# Substitutions in a minibinder against a deoxyribosyltransferase-family protein

The target is a protein of the deoxyribosyltransferase family.

Target sequence: MKKVYIAGHCLTVGSQLQRNQEKEMIHQLGHELYNPMDNKEINDKKNAVQEGLAERIVKHDTNAIMWADTILIEPLPEALGTHVELGQIKGMKDLSLLIDVVLKDDDIDSDHKLRIIKKLTDKILDKEVIAHYGDIRRVKGITESEDRRSLGINQYVYGTVLQLTNGKGFTEQEDLREAIGTAEPF

Starting binder sequence: LKGNYSGEELVIMLKEALAEVEKLPESPDVKALIMMANMFKDLPDQKEVNRWLVDRILREVKRHQ

In silico complex, binder last:
Amino acid sequence: MKKVYIAGHCLTVGSQLQRNQEKEMIHQLGHELYNPMDNKEINDKKNAVQEGLAERIVKHDTNAIMWADTILIEPLPEALGTHVELGQIKGMKDLSLLIDVVLKDDDIDSDHKLRIIKKLTDKILDKEVIAHYGDIRRVKGITESEDRRSLGINQYVYGTVLQLTNGKGFTEQEDLREAIGTAEPF
Amino acid sequence: LKGNYSGEELVIMLKEALAEVEKLPESPDVKALIMMANMFKDLPDQKEVNRWLVDRILREVKRHQ
């Protein structure tokens, strides 16, 4: 029995039919599944709490990705959130490969392995993410509540940016120089 | 790996080792070693990691001879 995460957009009637067909196939094969389209906490437009929605979407779907052992993914060009999920899985596998190379090296002892892994994970955790968004349709300070299409950015993309920037979100163009900082001499 | 090398010497050795491992057929181990080398190749203060990386990469290259 597998635990299957279904990744693919649900933006159209046709894509919803595709997700439902995938659901049915996985059930008929005797597996468990998670389909983000079925999560009412994040997909009920009328009843979902709007504050923190982007972060909540990323949280719930990331937890389900960690639960799954199998990812069924359709990364069509318009599936922006699915593209983020593809990158999440790739990044986790890459880090796991690095750690595995250290762990399986019989020429170094366990304390040495731990020190190397600590340095490796520190380099990754210390990566600074500075996001910016120069879409001319963006209107700063407007709260979108009932028609999220006017926001101009996919919620999974936005939620990922919020998480990677510790809630700061997008840096304004005029602030990029300060955010990046000037190189110190030498 | 034998010898007492400075951090600057280890970075030079790591860059040379990276050039050699990049020539090997793709595998999970080779990909991982290339990624780690790129992460540390400009960090002379990371002597312990860089020493291990140089040695581990050279062992991988030797395995393919």

All structures and effects on binding described here were predicted computationally, not measured.

## 1. Binder positions 32 and 48

The first mutant had methionine in place of Ala32 and tryptophan in place of Glu48. Predicted binding was much weaker than for its parent, the starting design, which was kept. Met32 met the same target residues as alanine had: Leu97, Leu98 and Val101. Trp48 still lay against the target's His112 and Arg115 but could not reproduce glutamate's salt bridge to the arginine. The lost charge pair, crowding at position 32, or both may have been responsible.

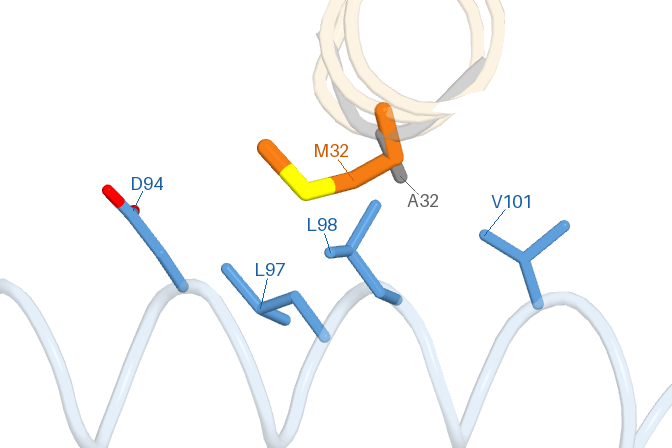
Methionine in place of Ala32 near the target's Asp94, Leu97, Leu98 and Val101, with the old side chain gray, the new one orange and target residues blue. Only one of the repeated predictions is pictured each time, with dashes for its possible hydrogen bonds; some don't hold up in repeat predictions, and the text doesn't count them.

## 2. Binder positions 32 and 40

Phenylalanine in place of Ala32, with tryptophan in place of Phe40, was strongly disfavored by the calculation. In the parent, Ala32 sat against the target's Leu97, Leu98 and Val101, and Phe40 against its Lys119, Leu120 and Lys123. The mutant could not be placed reliably on the target, so the idea that the larger rings did not fit remained a conjecture.

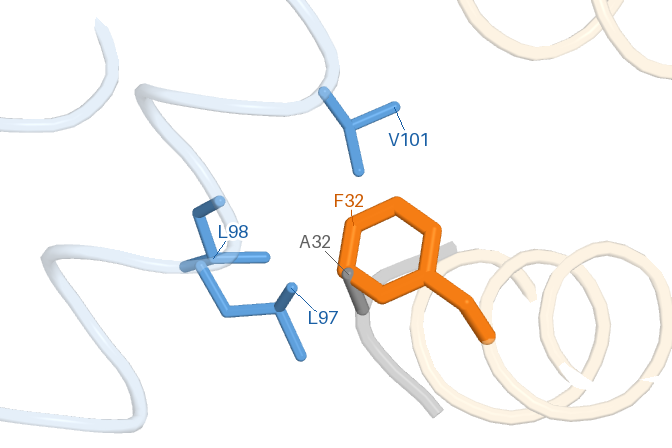
Phenylalanine in place of Ala32, with the target's Leu97, Leu98 and Val101.

## 3. Binder positions 46 and 48

Serine in place of Gln46 and lysine in place of Glu48 were together predicted to impair binding. Gln46 had only grazed the target's Lys119, and serine made no lasting contact. Lys48 put a positive charge beside the target's Arg115, where glutamate had formed a salt bridge. Turning attraction into repulsion seemed the likelier cause.

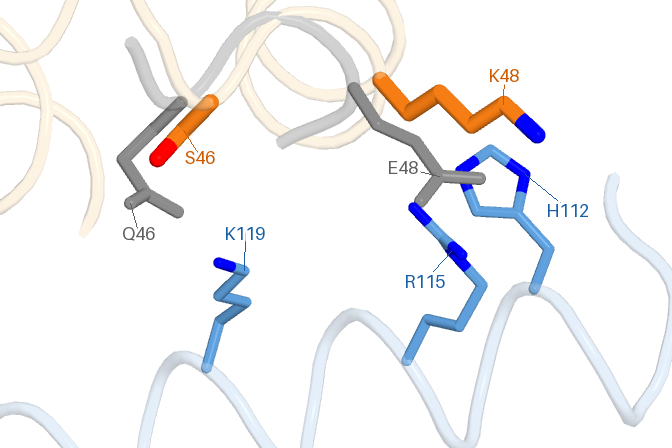
Serine in place of Gln46 and lysine in place of Glu48, with the target's His112, Arg115 and Lys119.

## 4. Binder positions 32 and 56

With aspartate in place of Ala32 and histidine in place of Arg56, predicted binding was weaker. Asp32 scarcely reached the target's Leu97 and Val101, and the binder's Met35 lost its packing on the target's Asp94 and Leu98. His56 rested against the target's Asp105, which arginine had only brushed. A carboxylate is costly to bury among aliphatic side chains, which may explain the loosening around position 32.

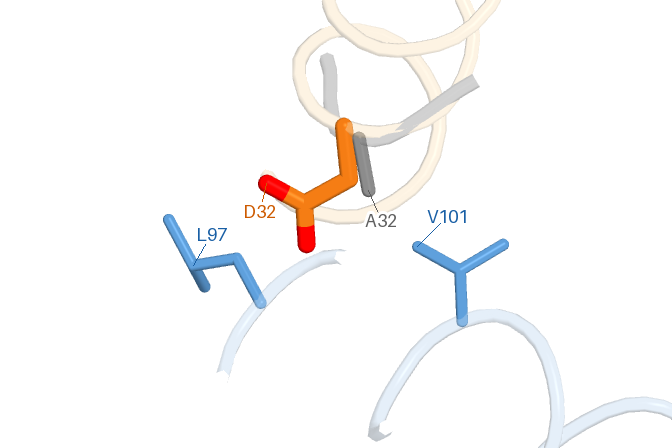
Aspartate in place of Ala32 near the target's Leu97 and Val101, with the old binder superimposed on the new pose.

## 5. Binder position 46

Aspartate in place of Gln46 was predicted to improve binding, and this mutant became the parent. Where glutamine had made only glancing contact with the target's Lys119, Asp46 formed salt bridges to both Lys119 and Lys123. The binder's Asp29 also gained packing on the target's Val101. The benefit belonged to this single substitution, most plausibly because it gave two neighboring lysines a negative partner.

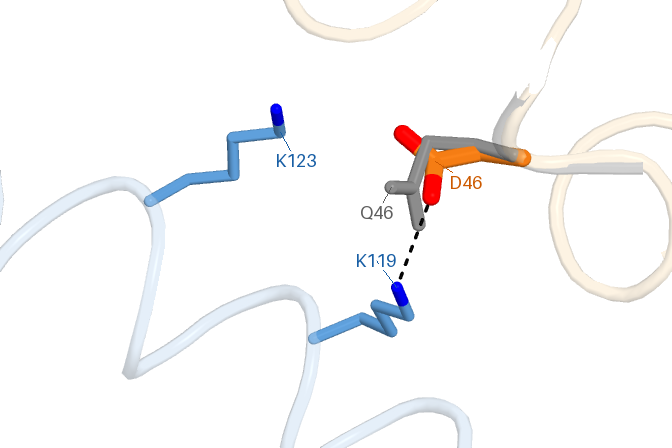
Aspartate in place of Gln46, with the target's Lys119 and Lys123.

## 6. Binder positions 36, 46, 48 and 59

This mutant carried phenylalanine in place of Met36, glutamate in place of Asp46, arginine in place of Glu48 and leucine in place of Arg59. It was computed to be highly unfavorable. Phe36 added the target's Val102 and Leu120 to methionine's contacts, but charge pairing suffered at the other positions. Glu46 bridged only to the target's Lys119, Arg48 faced the like charge of its Arg115, and Leu59 gave up the salt bridges to its Asp105 and Asp107. These losses probably outweighed any benefit from the extra packing.

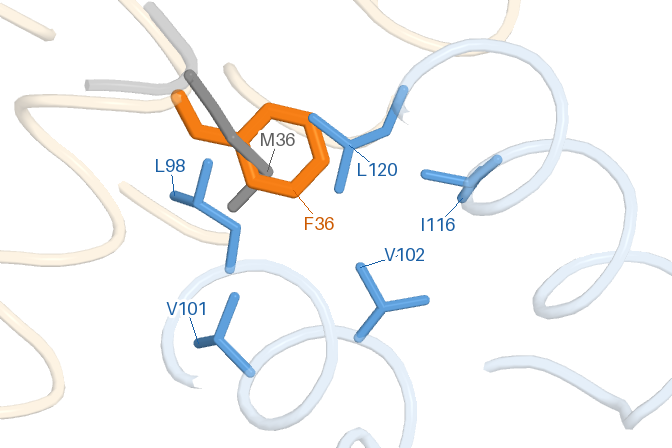
Phenylalanine in place of Met36, with the target's Leu98, Val101, Val102, Ile116 and Leu120.

## 7. Binder positions 32, 39, 40 and 49

Predicted binding was far weaker with glycine in place of Ala32, lysine in place of Met39, asparagine in place of Phe40 and isoleucine in place of Val49. Gly32 kept only faint contact with the target's Leu97, Leu98 and Val101. Lys39 and Asn40 held no stable contacts, whereas their predecessors had covered the target's Leu120 and its neighbors. Ile49 traded the target's Ile116 for Leu120. The loss of nonpolar packing was the likely problem, although glycine may also have destabilized the binder's helix.

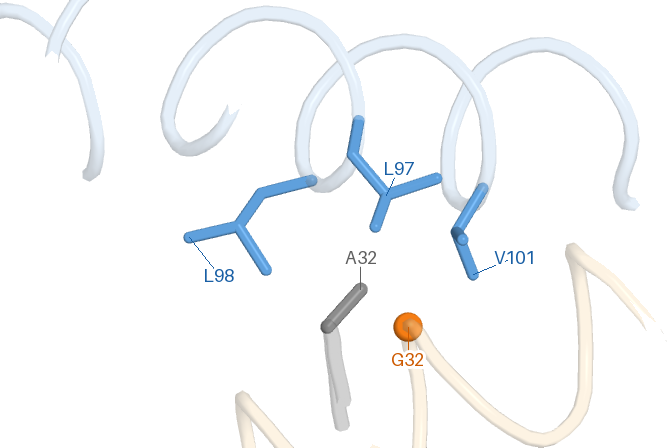
Glycine in place of Ala32, with the target's Leu97, Leu98 and Val101.

## 8. Binder positions 33 and 59

The calculation disfavored isoleucine in place of Leu33 combined with lysine in place of Arg59. Either residue at position 33 only skimmed the target's Val101. Lys59 preserved the salt bridges to the target's Asp105 and Asp107 but lacked arginine's packing on Asp107, and the binder's Ala32 lost contact with the target's Val101. Arginine's broad guanidinium group may offer more than charge, though these small differences did not settle the cause.

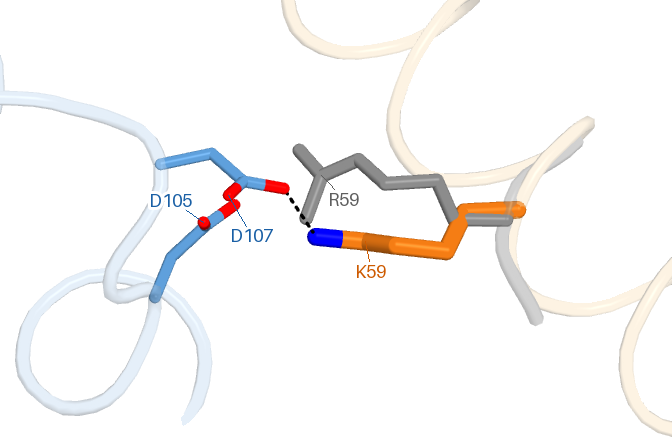
Lysine in place of Arg59, with the target's Asp105 and Asp107.

## 9. Binder positions 33 and 59

Glycine in place of Leu33 and histidine in place of Arg59 gave weaker predicted binding. Neither new residue stayed in contact with the target. Histidine, shorter and mostly uncharged, lost both salt bridges to the target's Asp105 and Asp107, a plausible cost. Elsewhere, the binder's Asp29 lost its bridge to the target's Lys104, while the binder's Lys31 gained one to the target's Asp94 but came near the like charge of Lys90.

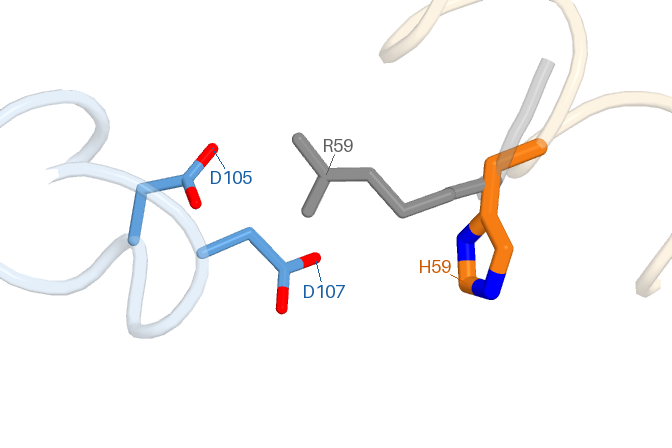
Histidine in place of Arg59, with the target's Asp105 and Asp107.

## 10. Binder positions 28, 33, 56 and 59

Arginine in place of Pro28, isoleucine in place of Leu33, histidine in place of Arg56 and isoleucine in place of Arg59 were predicted to impair binding severely. Arg28 gained packing on the target's Leu97, Ile33 remained peripheral, and His56 packed on the target's Val101 and hydrogen-bonded to its Asp105. Ile59, however, could form neither of arginine's salt bridges. Removing both arginines near the target's Asp105 and Asp107 probably cost more than the new contacts supplied.

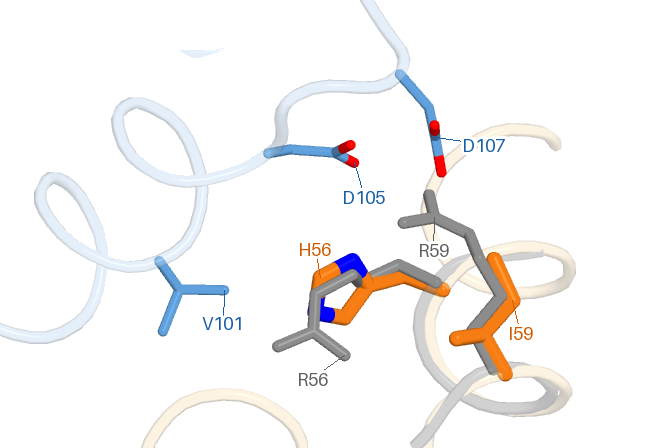
Histidine in place of Arg56 and isoleucine in place of Arg59, with the target's Val101, Asp105 and Asp107.

## 11. Binder positions 29, 40, 48 and 59

A mutant with threonine in place of Asp29, tyrosine in place of Phe40, methionine in place of Glu48 and lysine in place of Arg59 was computed to be unfavorable. Thr29 and Met48 gave up salt bridges to the target's Lys104 and Arg115, respectively, although methionine added packing on its Ile116. Tyr40 hydrogen-bonded to the backbone of the target's Lys119 but no longer packed on Lys119 or Lys123. Lys59 again kept both salt bridges. No single cause could be separated out.

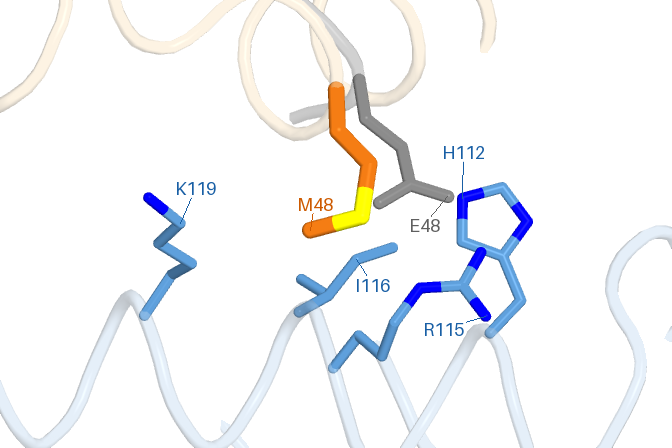
Methionine in place of Glu48, with the target's His112, Arg115, Ile116 and Lys119.

## 12. Binder positions 31 and 43

Tyrosine in place of Lys31, with serine in place of Leu43, was favored by the calculation, and both were carried into the new parent. Lys31 had made no persistent contact, but Tyr31 hydrogen-bonded to the target's Lys90 and Asp94 and packed on Asp94 and Leu97. Ser43 replaced leucine's packing on the target's Lys123 with a hydrogen bond. Tyrosine's ring and hydroxyl appeared well matched to a partly nonpolar, partly charged surface, although neither substitution was tested alone.

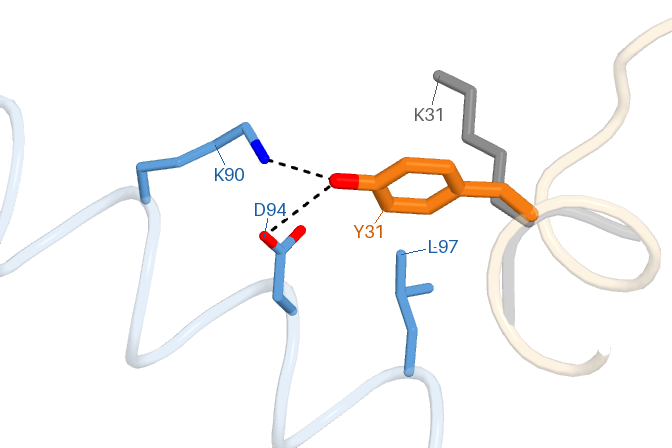
Tyrosine in place of Lys31, with the target's Lys90, Asp94 and Leu97.

## 13. Binder positions 29, 40, 43 and 56

Tryptophan in place of Asp29, leucine in place of Phe40, arginine in place of Ser43 and alanine in place of Arg56 made predicted binding much weaker. Trp29 packed on the target's Val101 and Lys104 at the expense of a salt bridge, and Ala56 hardly reached the target. Leu40 lost the target's Lys119 and Leu120, keeping only Lys123, while Arg43 brought a positive charge next to that same lysine. Thinner packing and repulsion probably both contributed.

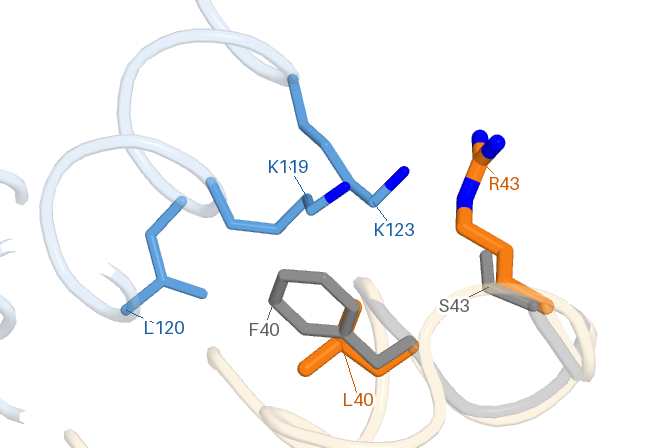
Leucine in place of Phe40 and arginine in place of Ser43, with the target's Lys119, Leu120 and Lys123.

## 14. Binder positions 2 and 7

Glutamate in place of Lys2 and alanine in place of Gly7 left predicted binding essentially unchanged, and neither was adopted from this mutant. Neither position engaged the target before or after, consistent with the neutral result.

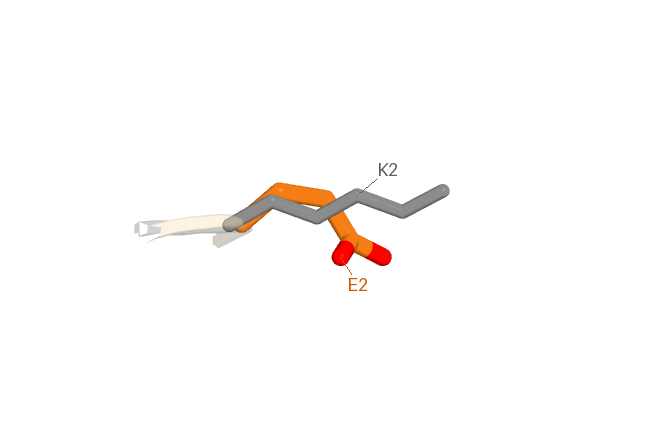
Glutamate in place of Lys2, with no target residue close enough to be drawn.

## 15. Binder position 43

The calculation was largely indifferent to glutamate in place of Ser43, so the parent kept serine. Glu43 exchanged the hydrogen bond to the target's Lys123 for packing and a salt bridge. That lysine had already found an acidic partner in the binder's Asp46, so a second may have added little.

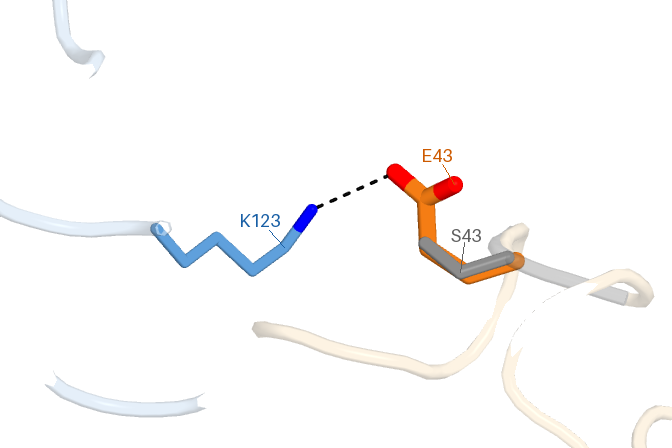
Glutamate in place of Ser43, with the target's Lys123.

## 16. Binder positions 35 and 40

Serine in place of Met35 and leucine in place of Phe40 were disfavored by the calculation. Methionine had packed on the target's Asp94 and Leu98, whereas serine only brushed Leu98. Leu40 again lost the target's Lys119 and Leu120, and the binder's Tyr31 slipped off the target's Leu97. The smaller side chains probably left too much nonpolar surface uncovered.

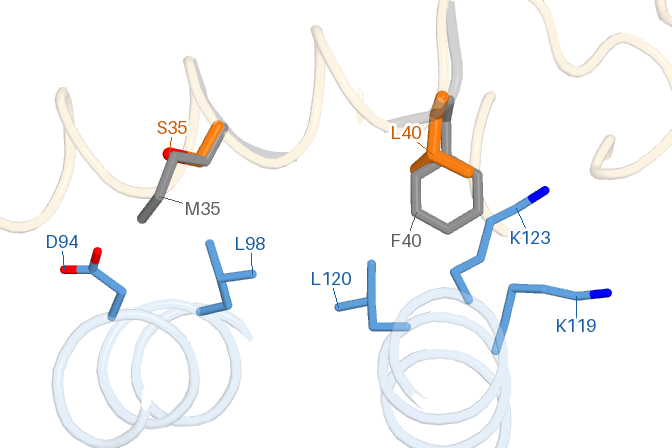
Serine in place of Met35 and leucine in place of Phe40, with the target's Asp94, Leu98, Lys119, Leu120 and Lys123.

## 17. Binder positions 2, 18, 29 and 35

With glutamate in place of Lys2, lysine in place of Leu18, tyrosine in place of Asp29 and isoleucine in place of Met35, predicted binding was stronger. All four passed into the new parent. Positions 2 and 18 stayed clear of the target. Tyr29 traded the salt bridge to the target's Lys104 for packing on Val101, and Ile35 kept the target's Leu98 but not Asp94. The binder's Pro28 settled on the target's Leu97 and the binder's Arg56 bridged to the target's Asp105, while some packing was lost at binder positions 32, 36 and 39. These mixed changes did not single out the source of the gain.

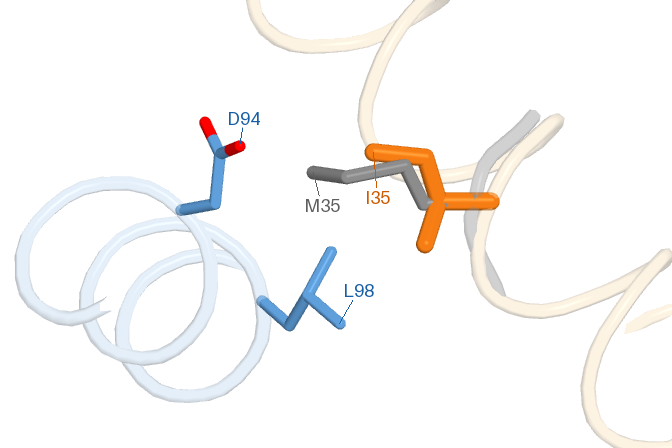
Isoleucine in place of Met35, with the target's Asp94 and Leu98.

## 18. Binder positions 39 and 40

Arginine in place of both Met39 and Phe40 was computed to be very unfavorable. Both original residues had packed on the target's Leu120 and Lys123. Arg39 made no sustained contact, Arg40 approached the like charge of Lys123, and the binder's Ser43 lost its hydrogen bond to that lysine. Positive charges seemed poorly suited to a nonpolar patch bordered by lysines.

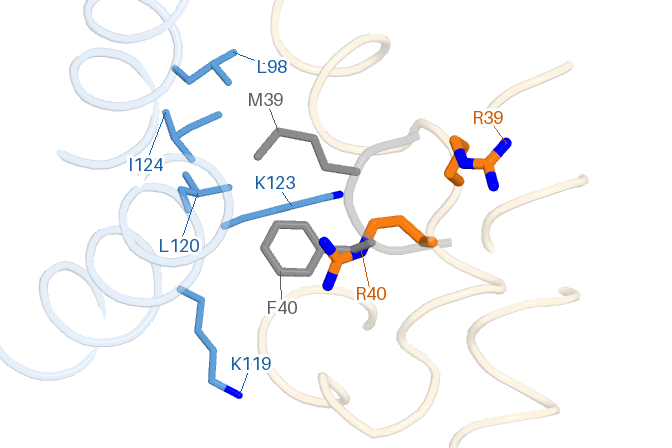
Arginine in place of Met39 and Phe40, with the target's Leu98, Lys119, Leu120, Lys123 and Ile124.

## What the predictions favored

The best design was mutant 17, with a confidently modelled interface and much stronger predicted binding than the starting design. It had acquired Glu2, Lys18, Tyr29, Tyr31, Ile35, Ser43 and Asp46.

Final binder sequence: LEGNYSGEELVIMLKEAKAEVEKLPESPYVYALIIMANMFKDSPDDKEVNRWLVDRILREVKRHQ

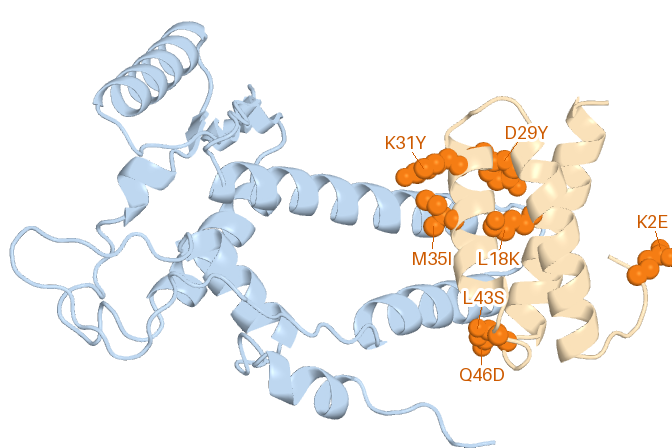
The final complex, with the target pale blue, the binder pale orange and side chains that differ from the start shown as orange spheres.

The predictions favored nonpolar cover for the target's helical surface, though most positions were changed only in combination. Binder Tyr29, Ala32, Ile35 and Met36 covered the target's Leu97, Leu98 and Val101, while binder Met39 and Phe40 lay on its Leu120 and Lys123. Binder Val49 met the target's Ile116. The binder's Trp52, never substituted, packed on the target's Val102, Ile108 and Ile116 and hydrogen-bonded to Asp105.

Around this core, the calculation favored complementary polar groups. Binder Asp46, the only gain traced to one substitution, paired with the target's Lys119 in the final model, and binder Glu48 with its Arg115. Binder Arg56 and Arg59 paired with the target's Asp105 and Asp107. Tyrosine at binder position 31 reached the target's Lys90 and Asp94, and serine or glutamate at position 43 served about equally beside its Lys123.

Every mutant that replaced the binder's Ala32, Met39, Phe40, Glu48 or Arg59 was disfavored. The predictions argued chiefly against bulk or charge at position 32, against stripping nonpolar contact from positions 35, 39 and 40, and against positive charge at 39, 40, 43 or 48, near the target's Arg115, Lys119 and Lys123.